User: The target is a DUF1425 domain-containing protein from a Deltaproteobacteria bacterium.

Target sequence: MRGRARFIVVAGLGILACGSSRLAAAADAVVPREELSQKVVVRDVVVGDDGAVSGVLANTSGHRLREVRLLIRYQWLWRDEFHPGSDSPGTATYYVVPEEIPPGGTASFSYRPEPPLPRRSDGTFQTAVEVAGLLEFSD

Starting binder sequence: MTFNEMYAIANKVRKYAKDGSYKLKISDNITASIELDDDEVAALFVEYDEDGDKRTLYFKYPRNKESLGIKLSDEEIELQ

Predicted structure:
């Protein structure tokens, strides 16, 4: 009985000498999310029950940075998957760090939502801080 | 730069850039570009060159609108 199935490995095709390096380089670096996290590291994050958040930003870009903008997300996690008729109290805000951060430097940040986050028995907040923007100087 | 200003620049890039380029020279010393994700603006980049002093503004727009329950701060205009 012949039930042998052999893989037909078709060697790749495509002429990749079409200046792919130019396309990659000339596309200008769109800074992906991971690249911003490579420029600024957020650490030592402390979250309070009322939504207060603090932490430290470390400038790892090799350049001086200004207007580092944080997105602070207060994501609502429902206790139960079924929650008809309830509105999520989830929210988000931007916080702009006021000081310039020199290369290799750090800055502290602190934010407090006003009003404080509500307390509810049908879920909890999960707080996240990420770098959402900055101004980088080439010098 | 405020969110409204960034949003206005992003909309201008989207409207006036050639199809597929997502890059627009705003003035002699300002060039803006955007990134789209699922046909929505996901990122903005503004390059300034003032007297040889180059700097780049980076901004990423939030994704996953449903889980945010969006109400942004006074400094940022609402995304809705």

Reply: All structures and binding effects here are predicted, not measured.

User: Where does E35→R/K54→P stand relative to the template, meaning the best design so far?

Reply: Far behind it in the predictions. Binder E35 rests against target V30, and binder K54 hydrogen-bonds through the backbone with target S138. The variant cannot be placed reliably. Proline lacks a backbone NH and may disrupt that strand pairing, though arginine could also contribute.

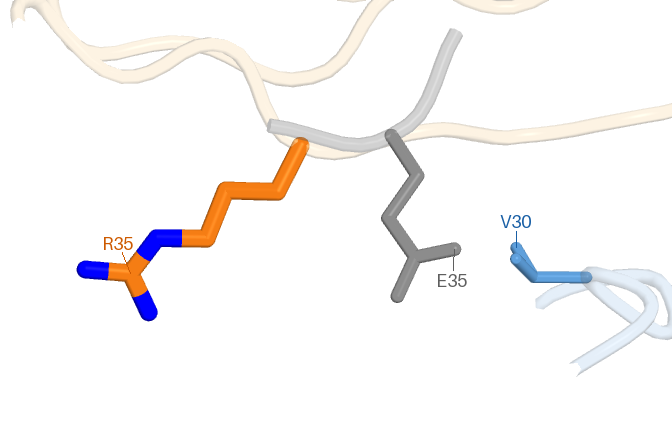
Binder E35→R on the template's pose near target V30, with the old side chain gray, the new one orange and target residues blue. Only one of the repeated predictions is pictured each time, with dashes for its possible hydrogen bonds; the text goes by what most predictions agree on, which may be fewer bonds.

User: How does L72→H/E76→H bind compared with the template?

Reply: About as tightly, by prediction. Binder L72 lies against target A92 and Y94, while binder E76 only grazes Y94. The pose shifts and neither histidine keeps a stable contact, so those contacts seem dispensable.

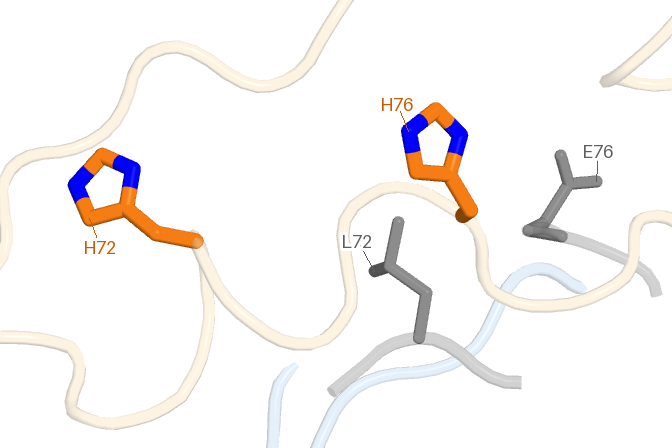
Binder L72→H and E76→H, with no target residue close enough to draw.

User: Does F59→S/E76→Y do anything to binding?

Reply: Yes, it greatly weakens predicted binding. Binder F59, on strand 4, sits against target R69 and Y94, and binder E76 skims Y94. No dependable pose emerges for the variant. Losing the large hydrophobic ring is a plausible cause, but the tyrosine's effect cannot be separated.

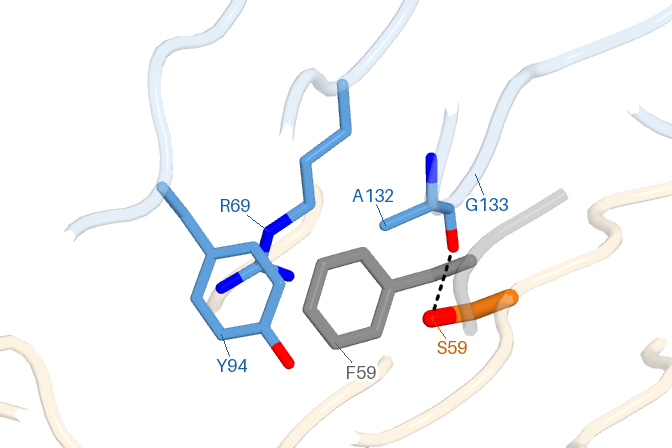
Binder F59→S with target R69, Y94, A132 and G133.

User: Is L68→K/I70→L harmful or helpful to the complex?

Reply: Helpful, the predictions say, and this becomes the template. Binder 68 gives up its contact with target R73, while binder 70, previously without a steady partner, settles against target A92, T93 and Y94. Leucine's shape may suit that strand surface better, although the pose also moves and neither edit is tested alone.

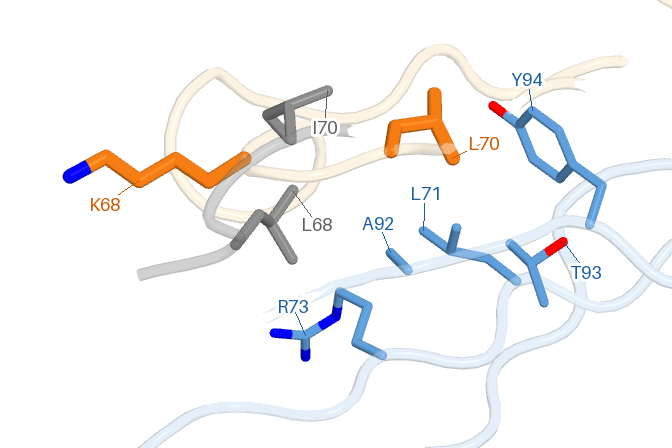
Binder L68→K and I70→L with target L71, R73, A92, T93 and Y94.

User: Where does M1→Q/K60→F stand?

Reply: Its predicted binding is far behind the template's. Binder M1 hydrogen-bonds to the backbone of target E67 and R69. Binder K60 pairs backbones with target A132 and forms a salt bridge with target E130. The variant has no trustworthy placement, perhaps because phenylalanine puts a bulky, uncharged ring beside that acid.

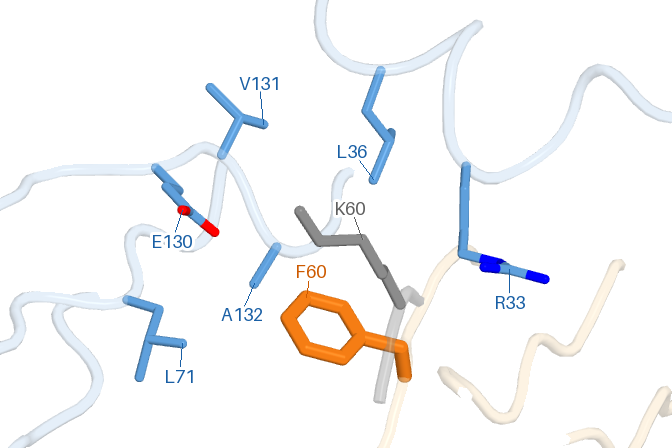
Binder K60→F on the template's pose, near target R33, L36, E130 and A132.

User: Describe how F3→I/T56→H binds.

Reply: More weakly than the template, as modelled. Binder 3 moves from target Y94 to E67 and L135. Binder H56 keeps the backbone pairing with target E136, but the shifted pose costs binder K54 and Y58 hydrogen bonds and K60 its salt bridge. Threonine favors strands, so replacing it may loosen this one.

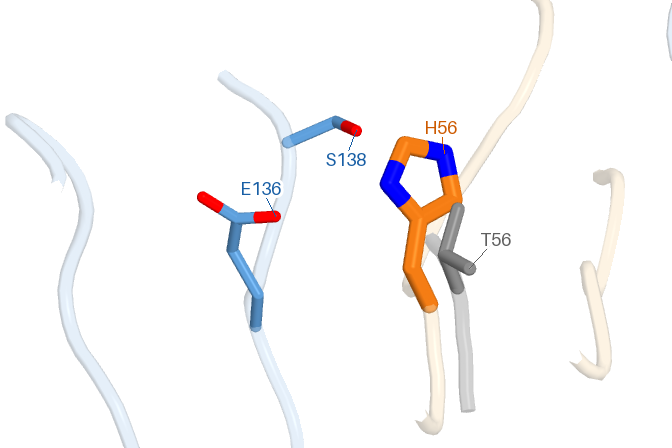
Binder T56→H with target E136 and S138.

User: Does Y58→L/L72→W change binding at all?

Reply: Yes, it is predicted to weaken it. Binder L58 still meets target L36, K39 and L134, but has no hydroxyl to bond with target E136. Binder W72 adds target L71 and A92 to its Y94 contact, while binder R55 and L57 lose target L135. The extra bulk apparently fails to offset the losses.

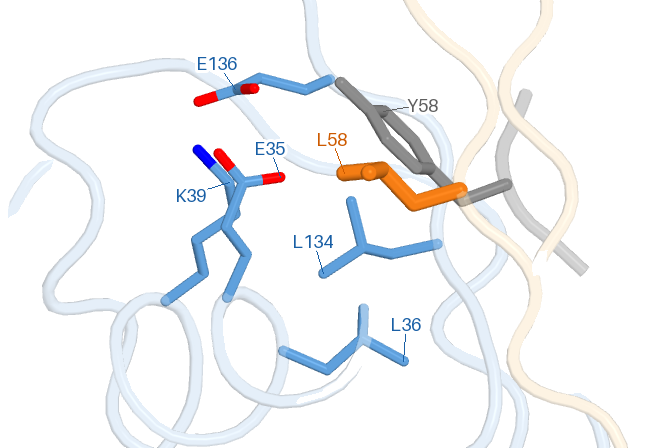
Binder Y58→L with target E35, L36, K39, L134 and E136.

User: Is S33→V/L44→K harmful or helpful?

Reply: Helpful in the model, so both edits join the template. Neither old residue has a lasting target contact. Now binder V33 and K44 both touch target P32, and K44 forms a salt bridge with target E35. The pose adjusts, adding another between binder E40 and target R33, while binder F59 leaves target R69. Covering the proline and pairing charges around this helix may explain the gain.

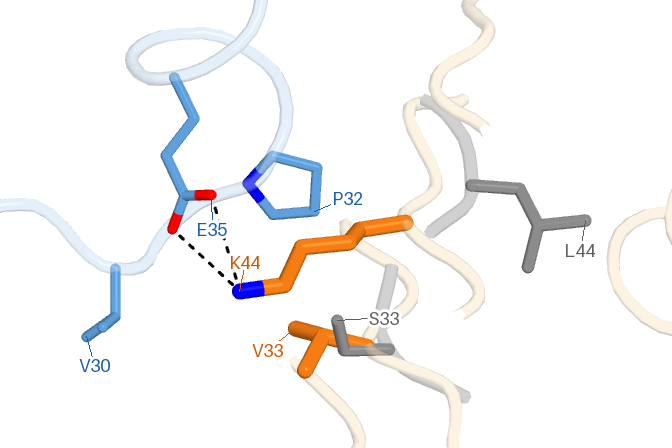
Binder S33→V and L44→K with target V30, P32 and E35.

User: Where does S21→V/I26→V stand against this template?

Reply: Level with it in predicted binding, so the template stays. Binder 21 goes from brushing target G14 to side-chain and backbone contact with target F7, while binder 26 loses its faint touch on F7. Holding this N-terminal stretch seems to add little.

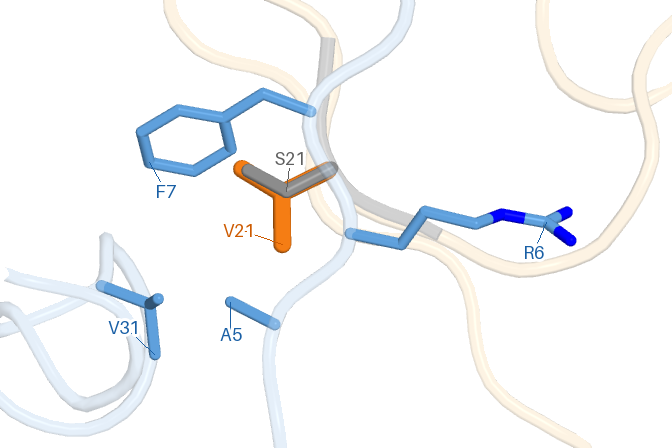
Binder S21→V with target A5, R6, F7 and V31.

User: How does Y16→L/S67→V bind?

Reply: Much as the template does, by prediction. Binder 16 has no regular partner on the target either way. Binder 67 gains a contact with target A92, but that small hydrophobic addition brings no evident benefit.

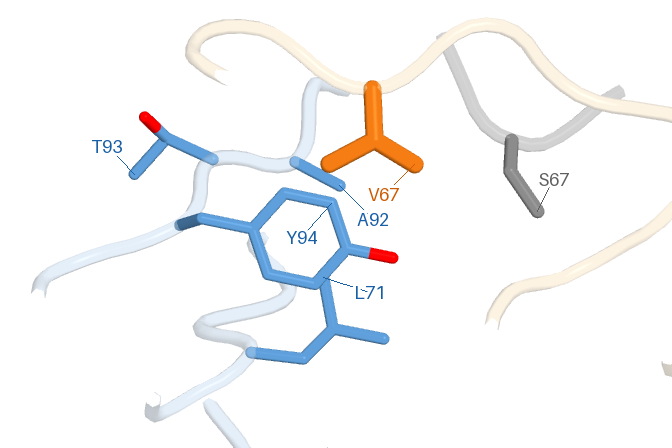
Binder S67→V with target L71, A92, T93 and Y94.

User: Does F59→P/E78→L affect binding?

Reply: Yes, computed binding weakens. Binder 59 only skirts target A132 and G133 with either side chain, and binder 78 stays clear of the interface. The contacts do not explain the loss, though proline may distort strand 4.

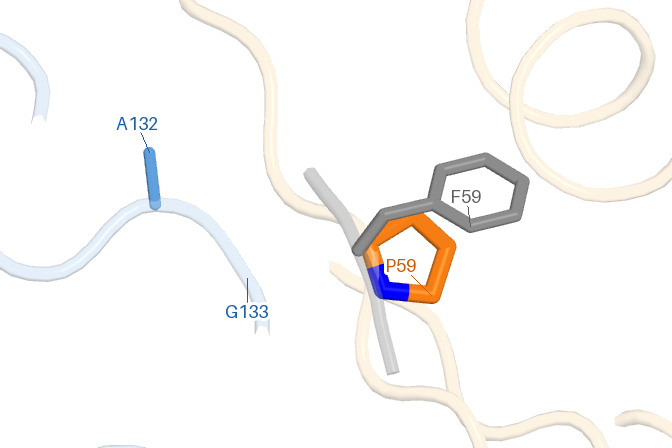
Binder F59→P with target A132 and G133.

User: Is L57→M/F59→Y harmful or helpful?

Reply: Harmful, according to the predictions. Binder M57 touches target L135 as leucine does, and binder Y59 remains marginal to target A132 and G133. These contacts give no explanation. The strand may need a precise fit that even conservative edits disturb.

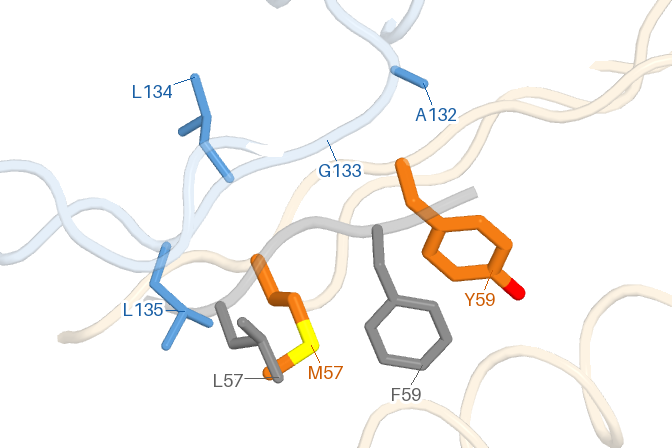
Binder L57→M and F59→Y with target A132, G133, L134 and L135.

User: Where does Y22→L/T56→N stand?

Reply: Behind the template, as predicted. Binder 22 loses its contact with target L13. Binder N56 keeps the backbone pairing with target E136 and adds a hydrogen bond to it. Like histidine, asparagine favors strands less than threonine does, which may outweigh the new bond, though Y22→L could also be responsible.

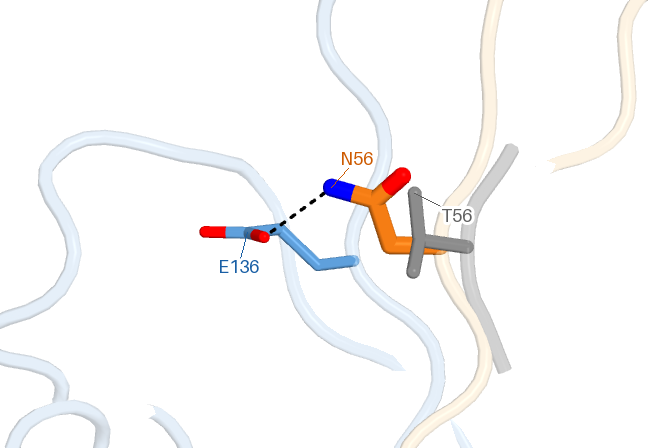
Binder T56→N with target E136.

User: Describe how A17→V/F59→V binds.

Reply: Far more weakly than the template in the model. Binder 17 makes no consistent target contact, and binder V59 grazes target A132 and G133 just as phenylalanine does. The contacts leave this unexplained. Every trial replacing F59 fares worse, hinting that it supports the binder's own structure, but each includes a second edit.

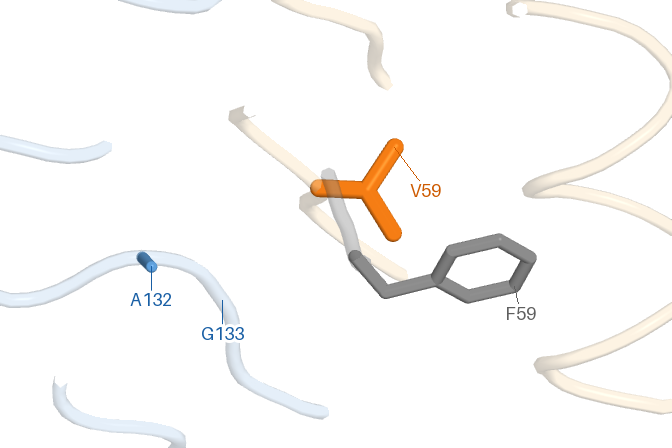
Binder F59→V with target A132 and G133.

User: Does M6→A/D37→T do anything to binding?

Reply: Yes, it strengthens predicted binding and becomes the template. Binder 6, in helix 1, has no stable target contact before or after. Binder 37, in a loop, trades a salt bridge with target R33 for a hydrogen bond, and binder F3 reaches target R69 as the pose shifts. With binder D39 and E40 nearby, R33 may not need another acid, though either edit could account for the gain.

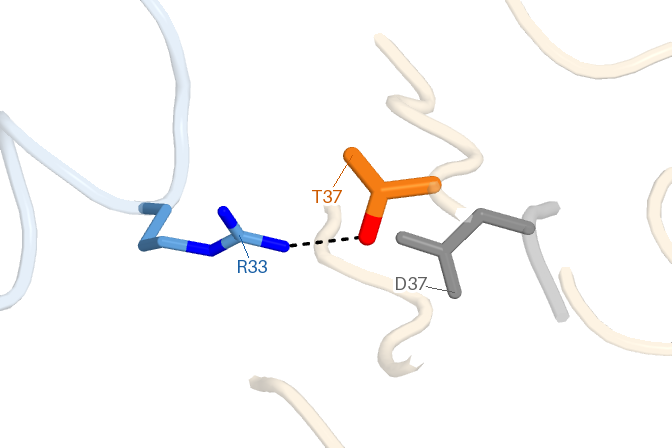
Binder D37→T with target R33.

User: Is R55→Q/L57→A harmful or helpful?

Reply: It is predicted to be harmful. Binder R55 spans target L135 and F137, whereas glutamine reaches only F137. Binder L57 also covers L135, which alanine scarcely reaches. Both edits uncover the same hydrophobic residue, a likely reason for the loss.

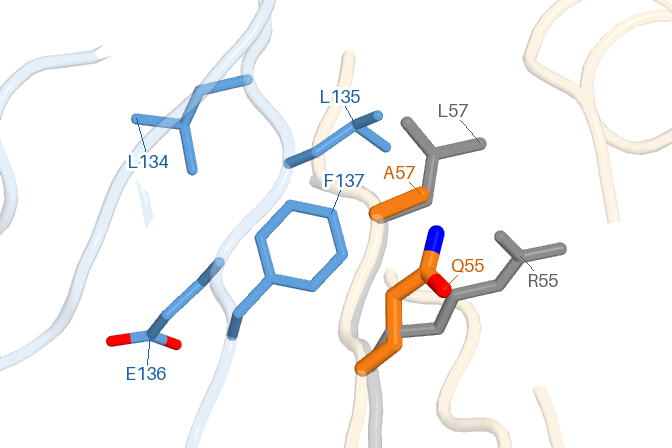
Binder R55→Q and L57→A with target L134, L135, E136 and F137.

User: Where does K44→M/E75→Q stand?

Reply: Level with the template in computed binding, so it is not kept. Binder M44 loses the salt bridge to target E35 but holds target P32 and adds V30. Binder 75 loses a slight touch on target R69. Hydrophobic contact seems able to substitute for the charge pair at 44.

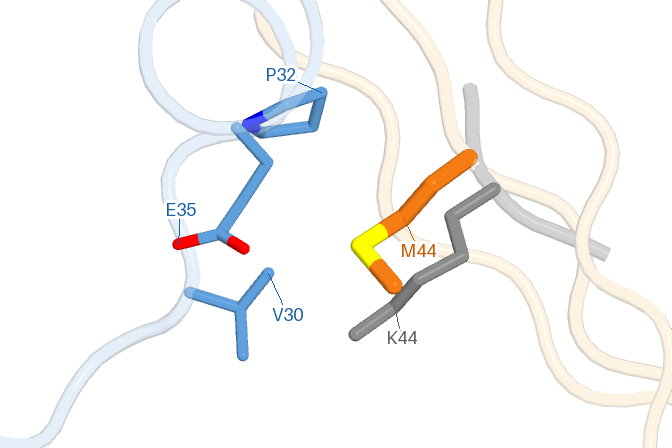
Binder K44→M with target V30, P32 and E35.

User: How does I26→F/K71→T bind?

Reply: Its predicted binding roughly matches the template's. Binder 26 has no persistent target contact either way. Binder 71 loses its backbone pairing with target A92, while binder L70 gains target Y94. This loop appears to have more than one workable arrangement.

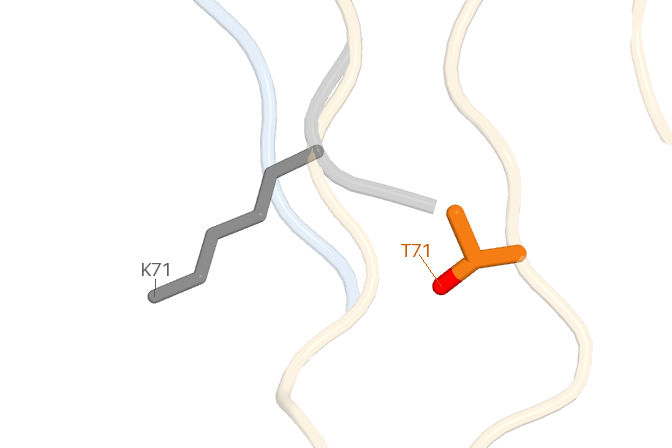
Binder I26→F and K71→T, with no target residue near enough to draw.

User: Which design is best overall, and what does this target want?

Reply: The template carrying M6→A/S33→V/D37→T/L44→K/L68→K/I70→L is best. It is predicted to bind far better than the start, with a confidently modelled interface.

Final binder sequence: MTFNEAYAIANKVRKYAKDGSYKLKISDNITAVIELTDDEVAAKFVEYDEDGDKRTLYFKYPRNKESKGLKLSDEEIELQ

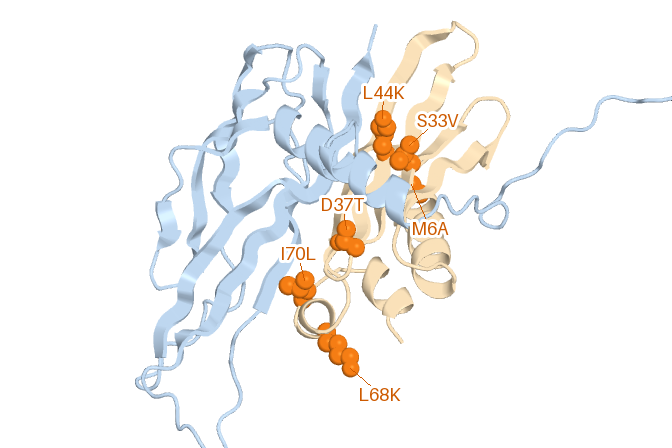
The final complex, with the target pale blue, the binder pale orange and side chains that differ from the start as orange spheres.

Edits come in pairs, so preferences at single positions are inferences. Above all, the predictions favor an intact binder strand 4, with K54, T56, Y58 and K60 pairing backbones with target S138, E136, L134 and A132. They favor strand-forming threonine at binder 56, R55 and L57 covering target L135, tyrosine at 58 against target L36 and K39, phenylalanine at 59, and a positive charge at 60 for target E130.

Around target P32, they favor valine at binder 33 and a long side chain, lysine or methionine, at 44. Target R33 is well served by binder D39 and E40 with neutral, polar T37. Leucine at binder 70 suits the surface around target A92, while binder 71 and 72 tolerate some change.

The predictions argue against proline in strand 4, replacing F59, uncovering target L135 or removing the charge at binder 60. Extra contacts at the margins, such as with target F7, bring no predicted gain.